# Side-chain swaps in a minibinder against a four-helix bundle protein

The binder covered a helical surface on a four-helix bundle protein from unclassified Candidatus Omnitrophota. That surface combined a tryptophan and other hydrophobic side chains with lysines, asparagines and an arginine. The 69-residue minibinder lay against it with its first two helices and nearby loops. All structures were computed, and each effect on binding was inferred by scoring those models rather than measured.

Target sequence, possibly one domain of the protein: MDITKCKVNTALQLKQDHRFEVLDLWKKAIAYFNVISNVTQYFPEKNDSPLDQQVKESALSIPNNIARGTKSYSKEELNDSLDHAVESVASTISTLNIAREYNYLRGDLFDEVYREGKLLAKRIEIFKEQSNLNLN

Starting binder sequence: SSKAERRLVQSFIDFFSGPDLEEFTIEEIRSMLEIGDFLFNNFNIPDPKDREALRKLIEAFKKAIEEKQ

Predicted complex (target, then binder):
């Protein structure tokens, strides 16, 4: 029994034991960013509202926080990074809802990216729960 | 922003540099290639070392796919 788990290399365990799950999650987060990037092409080009920049940055934070988690040395660091990834999904949805309220984004497109975002957040939470059960 | 893009590219290179591709399935390597191609073609990669590292990873993924077919 290792009682000095502060030296446990979570990143090595993820690469060896969960690499497919990490890859799949990262692929889905990047796919979501690509969808967000595509829908923001229709936002007005006027510089009075930087919503396209704001939503793209929050969407990019999702895969970046997942990636930060893969470099963790502890479950606590991994969980914190994954929580920030979920928060980034929420920020992306919130910014998209503002864009819908200003008529920058059609309601049907909002519903689609809202559903995809909620599914991504759920996948991140499931990965977090599974990692807590399977990592030392 | 270009900082967040650079961060993601560097994280990808770090995570997939050095692993023995023989231990991955062909479907896993195809997913790596898909991600790598997207980053290479769509993100700003101003550091030539990062751009070359990513290019080399992409070529390694392609070669590994051919060897597993």
């Amino acid at each position: 029994m290792d009682i000095t788990k502060c030296k446990v290399n979570t990143a090595l365990q993820l690469k060896q034991d969960h690499r497919f799950e990490v890859l799949d999650l990262w692929k889905k987060a990047i796919a979501y960013f690509n969808v967000i990037s595509n829908v923001t092409q229709y936002f007005p080009e006027k510089n009075d509202s930087p919503l396209d920049q704001q939503v793209k940055e929050s969407a990019l934070s999702i895969p970046n926080n997942i990636a930060r988690g893969t470099k963790s040395y502890s479950k606590e660091e991994l969980n914190d990074s994954l929580d920030h990834a979920v928060e980034s999904v929420a920020s992306t949805i919130s910014t998209l809802n503002i864009a819908r309220e200003y008529n920058y984004l059609r309601g049907d497109l909002f519903d689609e990216v809202y559903r995809e975002g909620k599914l991504l957040a759920k996948r991140i939470e499931i990965f977090k729960e599974q990692s807590n059960l399977n990592l030392n | 922003s270009s900082k967040a893009e650079r961060r993601l590219v560097q994280s990808f290179i770090d995570f997939f540099s050095g692993p023995d591709l023989e231990e991955f399935t062909i479907e896993e390597i195809r997913s790596m290639l898909e991600i790598g191609d997207f980053l290479f073609n769509n993100f700003n990669i101003p550091d030539p070392k990062d751009r070359e590292a990513l290019r080399k990873l992409i070529e390694a993924f392609k070669k590994a796919i051919e060897e597993k077919q």

Each variant was compared with the parent sequence, meaning the best design up to that point.

## 1. M32I

M32I, in binder helix 2, scored far above the starting sequence. Both methionine and isoleucine rested on target L23, and binder I35 gained a contact with target I30. The stiffer, branched isoleucine may have seated the helix better, though the contacts changed little for so large an effect. The swap was carried forward.

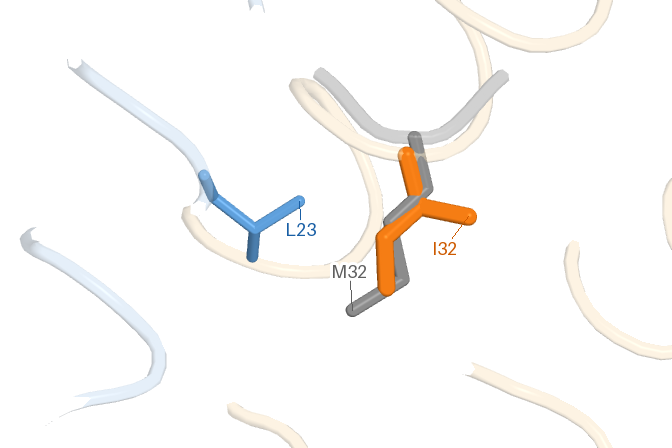
M32I beside target L23, with the old side chain in gray, the new one in orange and target residues in blue. Here and below, any dashes link polar atoms that lie close in one sampled model; the text follows the consensus of the predictions, so the two can differ.

## 2. A4M

With A4M in helix 1, predicted binding was essentially unchanged. Alanine touched target L60 and made a backbone hydrogen bond to N64. Methionine kept both and also reached E57 and S61, but lying against these polar residues apparently added little. The parent sequence retained A4.

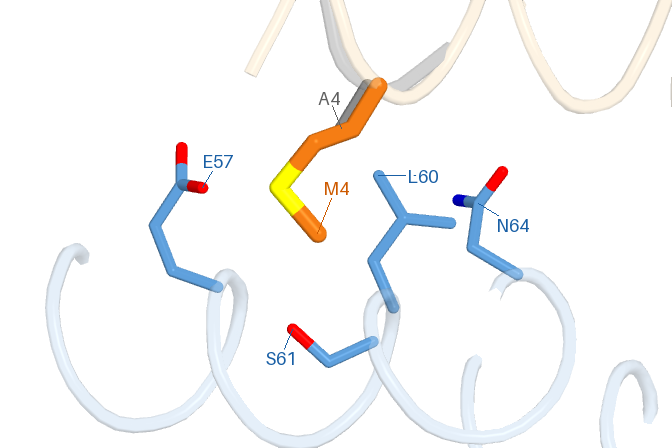
A4M with target E57, L60, S61 and N64.

## 3. F12M

F12M was predicted to diminish binding sharply and was discarded. Methionine still met target W26 from helix 1, but the binder shifted. Binder S11 lost its hydrogen bond to target K71, while binder F15 and F24 left target V22 and R19, respectively. A flat, rigid ring against the tryptophan probably fixed the pose better than a flexible chain could.

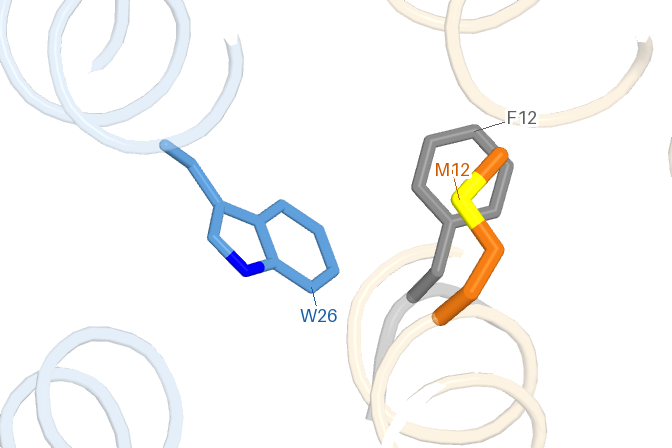
F12M next to target W26.

## 4. D14E

D14E, in helix 1, scored about level with the parent sequence. Aspartate only grazed target K15 and K71, whereas the longer glutamate formed a salt bridge with K71. Such pairs often yield little net gain when they compete with water, which may have applied here. D14 stayed.

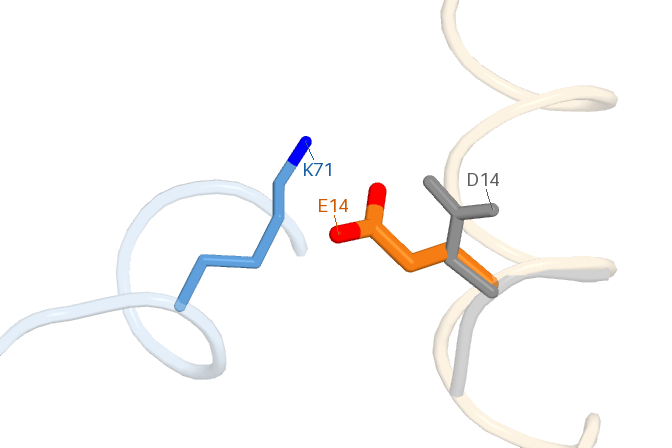
D14E and target K71.

## 5. E28D

The predicted effect of E28D in helix 2 was strongly negative. Glutamate had lain against target F20 and L23 while forming a salt bridge with R19. Aspartate kept the packing but lost the bridge, presumably because it was one carbon shorter. Binder F15 also lost target W26, and binder I35 lost target I30. The swap was dropped.

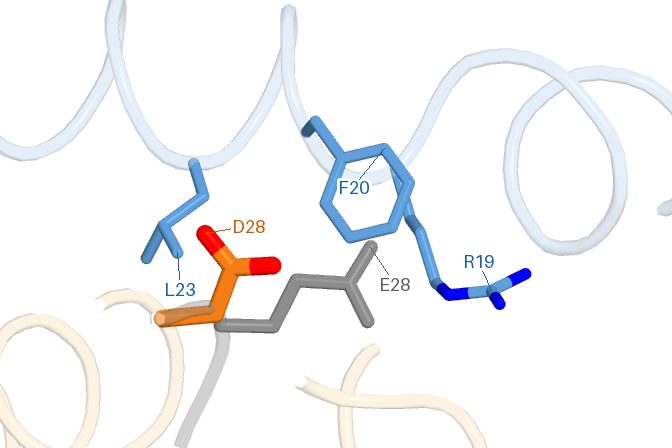
E28D among target R19, F20 and L23.

## 6. F15I

F15I, in helix 1, was predicted to boost binding. Phenylalanine had touched target K15, V22, W26 and T70; isoleucine touched W26 and K71. Elsewhere, binder R7, E27 and E28 gained packing against target N64, F20 and R19, respectively, while binder S11 left W26 and S31 left L23. The smaller side chain may have let both helices settle more favorably. I15 joined I32 in the parent sequence.

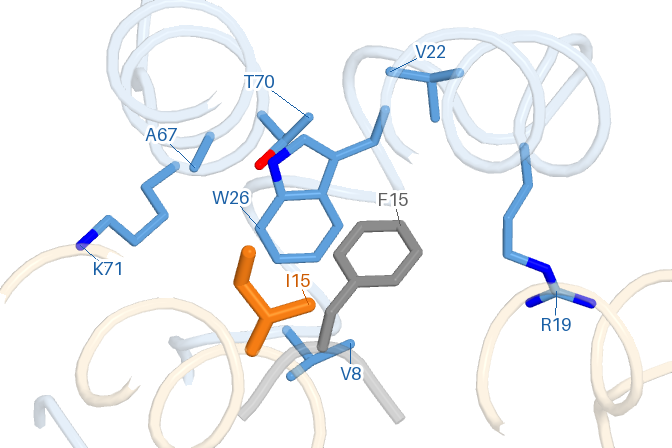
F15I with nearby target residues, including V22, W26, T70 and K71.

## 7. F16I

F16I, also in helix 1, was far inferior by the score. The phenylalanine ring had spanned target L23 and W26, and isoleucine made no lasting target contact, suggesting that it was too short. Binder S11 regained W26, but binder I15 lost target K71 and I35 lost target I30. F16 was kept.

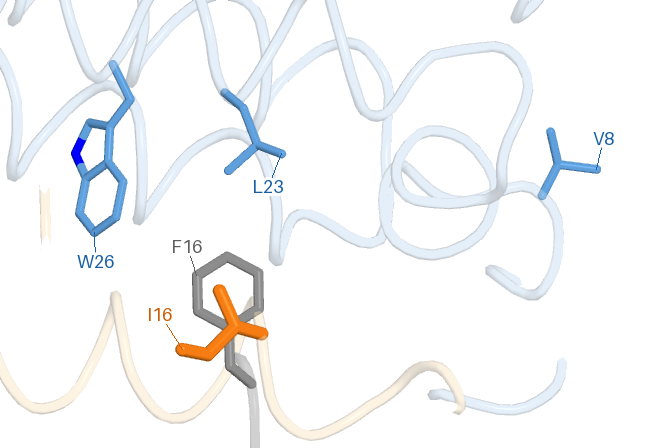
F16I near target V8, L23 and W26.

## 8. I32Y

Predicted binding was greatly reduced by I32Y. Isoleucine had sat against target L23, which tyrosine only brushed. Binder S31 gained a hydrogen bond to target K27, but binder I15, F16 and E27 lost target K71, W26 and F20, respectively. The bulky ring likely fitted poorly in a place suited to a compact aliphatic group, and I32 remained.

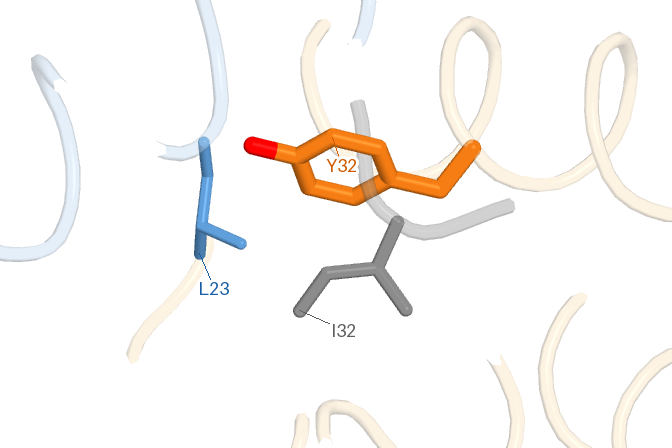
I32Y beside target L23.

## 9. E27D

E27D, in helix 2, left the score about where it was. Either acid lay against target F20, so length seemed unimportant here. A salt bridge between binder D14 and target K71, present in the current parent's model, disappeared without evident cost. The swap was not adopted.

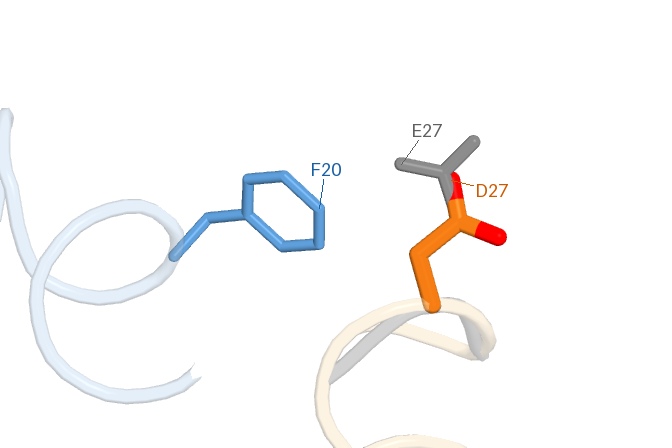
E27D against target F20.

## 10. I35S

I35S scored far below the parent sequence and was rejected. From helix 2, isoleucine had covered target W26, K27 and I30, while serine scarcely reached the last two. Binder R7, I15 and E28 also lost packing against target N64, K71 and L23, respectively. A small polar group probably left this hydrophobic patch unfilled and loosened the wider interface.

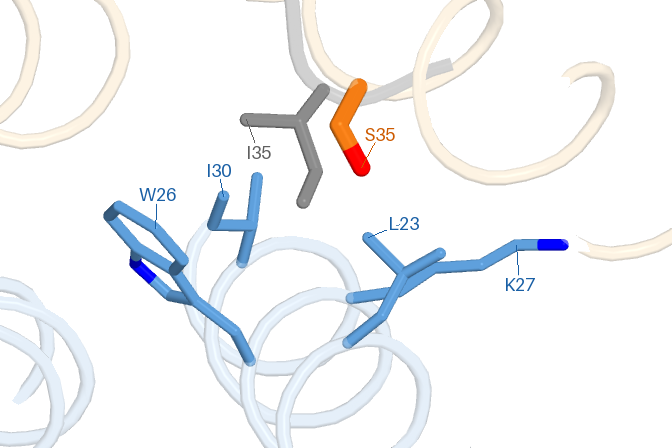
I35S with target L23, W26, K27 and I30.

## 11. E5D and E28Y

Together, E5D and E28Y had a strongly negative predicted effect. The complex could not be modelled with confidence, so the new contacts were unknown. E5, in helix 1, had only skimmed target F33 and L60, whereas E28 had packed against target R19, F20 and L23 and paired with the arginine's charge. Removing that charge was a plausible cause, given E28D, but neither swap was tested alone. Neither was kept.

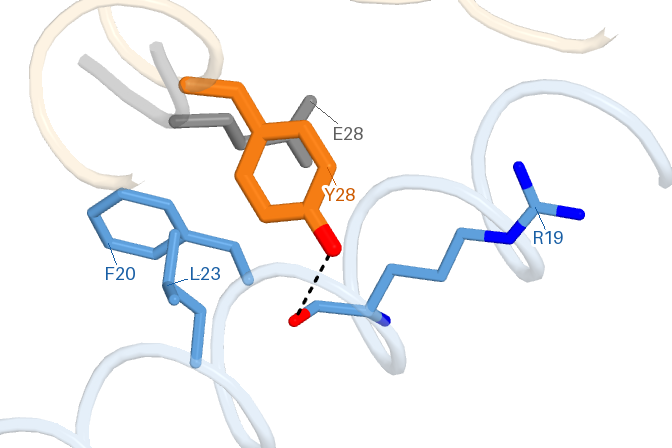
E28Y, one of the two swaps, with target R19, F20 and L23.

## 12. F24W

F24W, in the loop before helix 2, was inferior by the score. Tryptophan kept phenylalanine's contact with target R19 and added L23. However, binder E27, E28 and E34 lost packing against target F20, R19 and K27, respectively, as though the larger ring had nudged helix 2 out of place. The swap was set aside.

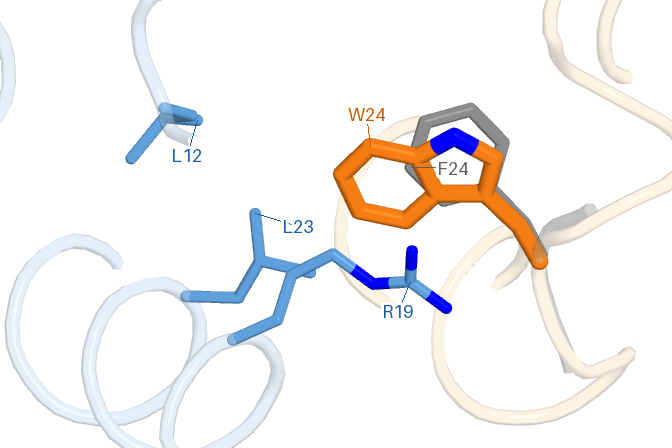
F24W near target L12, R19 and L23.

## 13. F24Y

F24Y made no appreciable difference to predicted binding. Tyrosine lay on target R19 as phenylalanine had. Aromatic rings pack well against arginine, and this site seemed to accept an added hydroxyl more readily than tryptophan's second ring. The parent sequence kept F24.

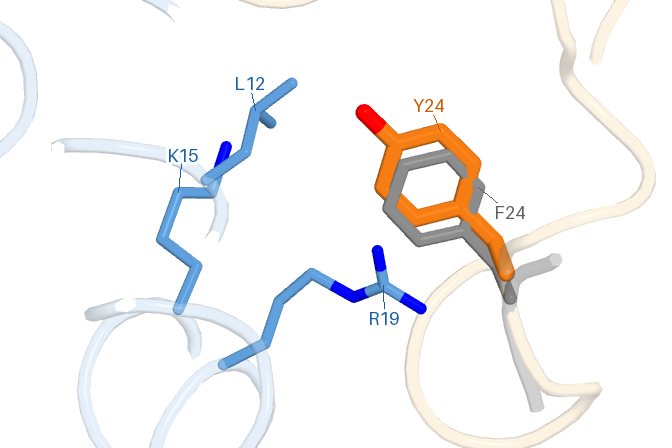
F24Y near target L12, K15 and R19.

## 14. S1M and S31V

Predicted binding improved with S1M and S31V combined. Neither residue at the binder's N-terminus held a steady target contact. In helix 2, serine had only grazed target L23 and K27, whereas valine packed against both and against F20. This added hydrophobic contact was the likelier explanation, although no variant separated the swaps. Both entered the parent sequence.

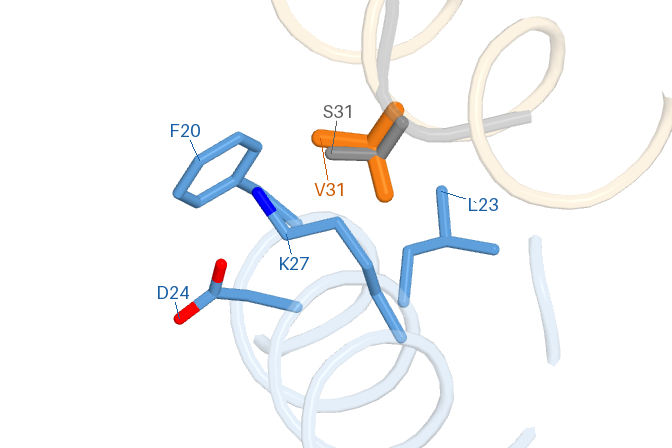
S31V, one of the two swaps, with target F20, L23, D24 and K27.

## 15. E27A

E27A scored on a par with the new parent sequence. Alanine still touched target F20, suggesting that the contact did not need glutamate's charged tip. Binder F38 lost target F33 with no clear penalty. E27 was retained.

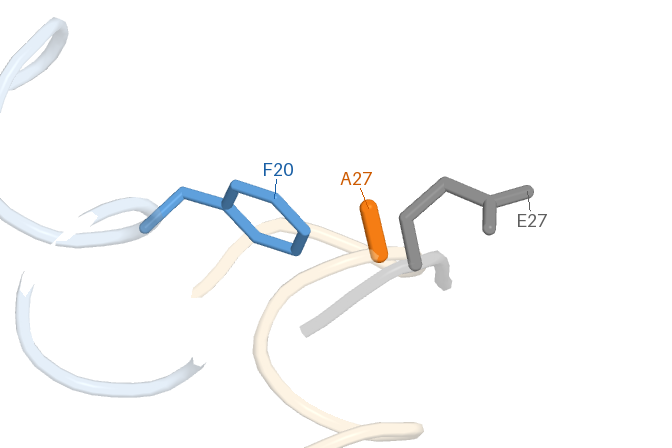
E27A against target F20.

## 16. L8Y and F24D

The pair L8Y and F24D was predicted to diminish binding severely, and no reliable pose emerged. L8, in helix 1, had nestled among target W26, I30, P63 and N64, with a backbone hydrogen bond to N64, while F24 had covered target R19. Tyrosine may have crowded the first site, or aspartate may have given up useful ring packing at the second. The effects could not be separated, and both swaps were discarded.

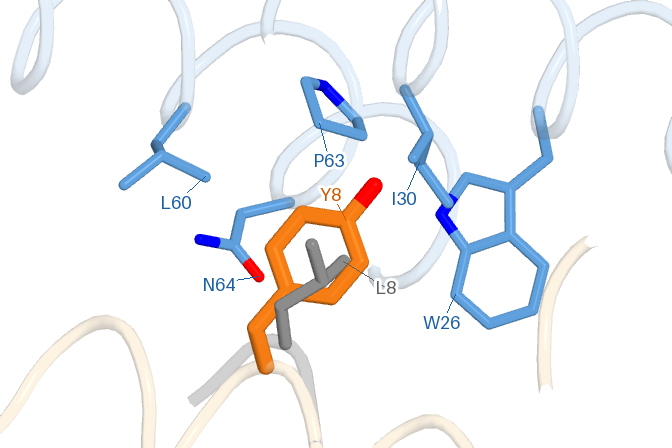
L8Y, laid onto the parent sequence's pose, with target W26, I30, L60, P63 and N64.

## 17. E27Q

The predicted effect of E27Q was neutral. Glutamine preserved the contact with target F20, and binder F38 again lost target F33. As with alanine, removing the charge seemed to matter little. The parent sequence stayed as it was.

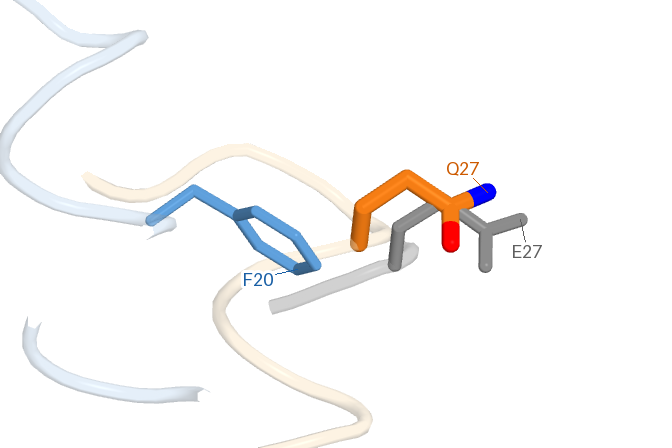
E27Q against target F20.

## 18. L8I

L8I greatly reduced predicted binding and was not kept. Isoleucine retained target I30 and P63 and picked up F33 and L60, but it lost leucine's contacts with W26 and N64, including the backbone hydrogen bond. Binder F38 also lost target F33. Since the two side chains are the same size, branching closer to the backbone probably spoiled the fit.

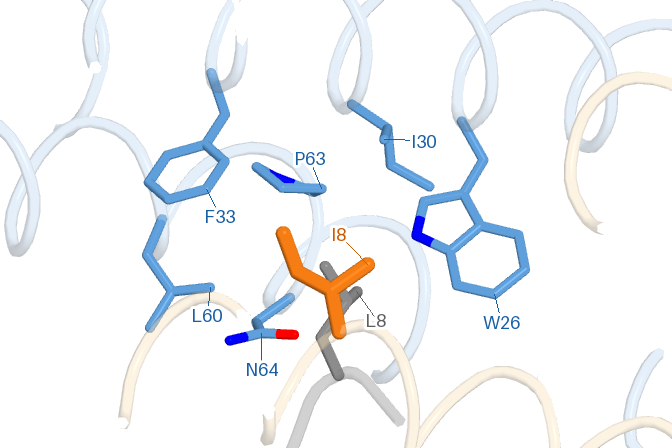
L8I among target W26, I30, F33, L60, P63 and N64.

## The final design

The best design was variant 14, carrying S1M, F15I, S31V and M32I. It scored far above the starting sequence, and its interface was predicted with confidence.

Final binder sequence: MSKAERRLVQSFIDIFSGPDLEEFTIEEIRVILEIGDFLFNNFNIPDPKDREALRKLIEAFKKAIEEKQ

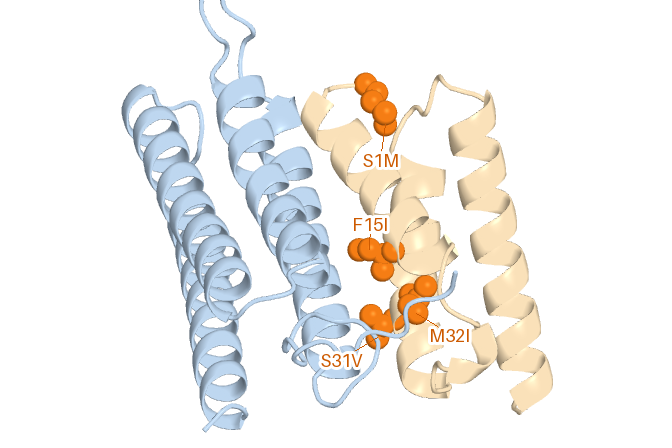
The final complex, with the target in pale blue, the binder in pale orange and side chains that differ from the start as orange spheres.

## What the predictions favored on this target

The predictions favored closely fitted hydrophobic side chains over target L23, W26 and I30. In binder helix 1, that meant leucine at 8, phenylalanine at 12 and 16, and the smaller isoleucine at 15. In helix 2, it meant isoleucine at 32 and 35, and probably valine at 31. Binder F38 and F43 covered target F33 in the final model but were never varied.

At target R19, the models preferred a glutamate at binder position 28, long enough for a salt bridge, and a single aromatic ring at 24. Binder positions 4, 14 and 27 tolerated the swaps tried, and neither extra reach at 4 nor a salt bridge from 14 brought a predicted gain.

The changes to avoid, by these predictions, were larger rings at binder positions 24 and 32, shorter side chains at 16, 28 and 35, a flexible chain at 12 and altered branching at 8. Shape appeared to count for more than added contact, and even a chemically conservative swap could disturb packing far from its own site.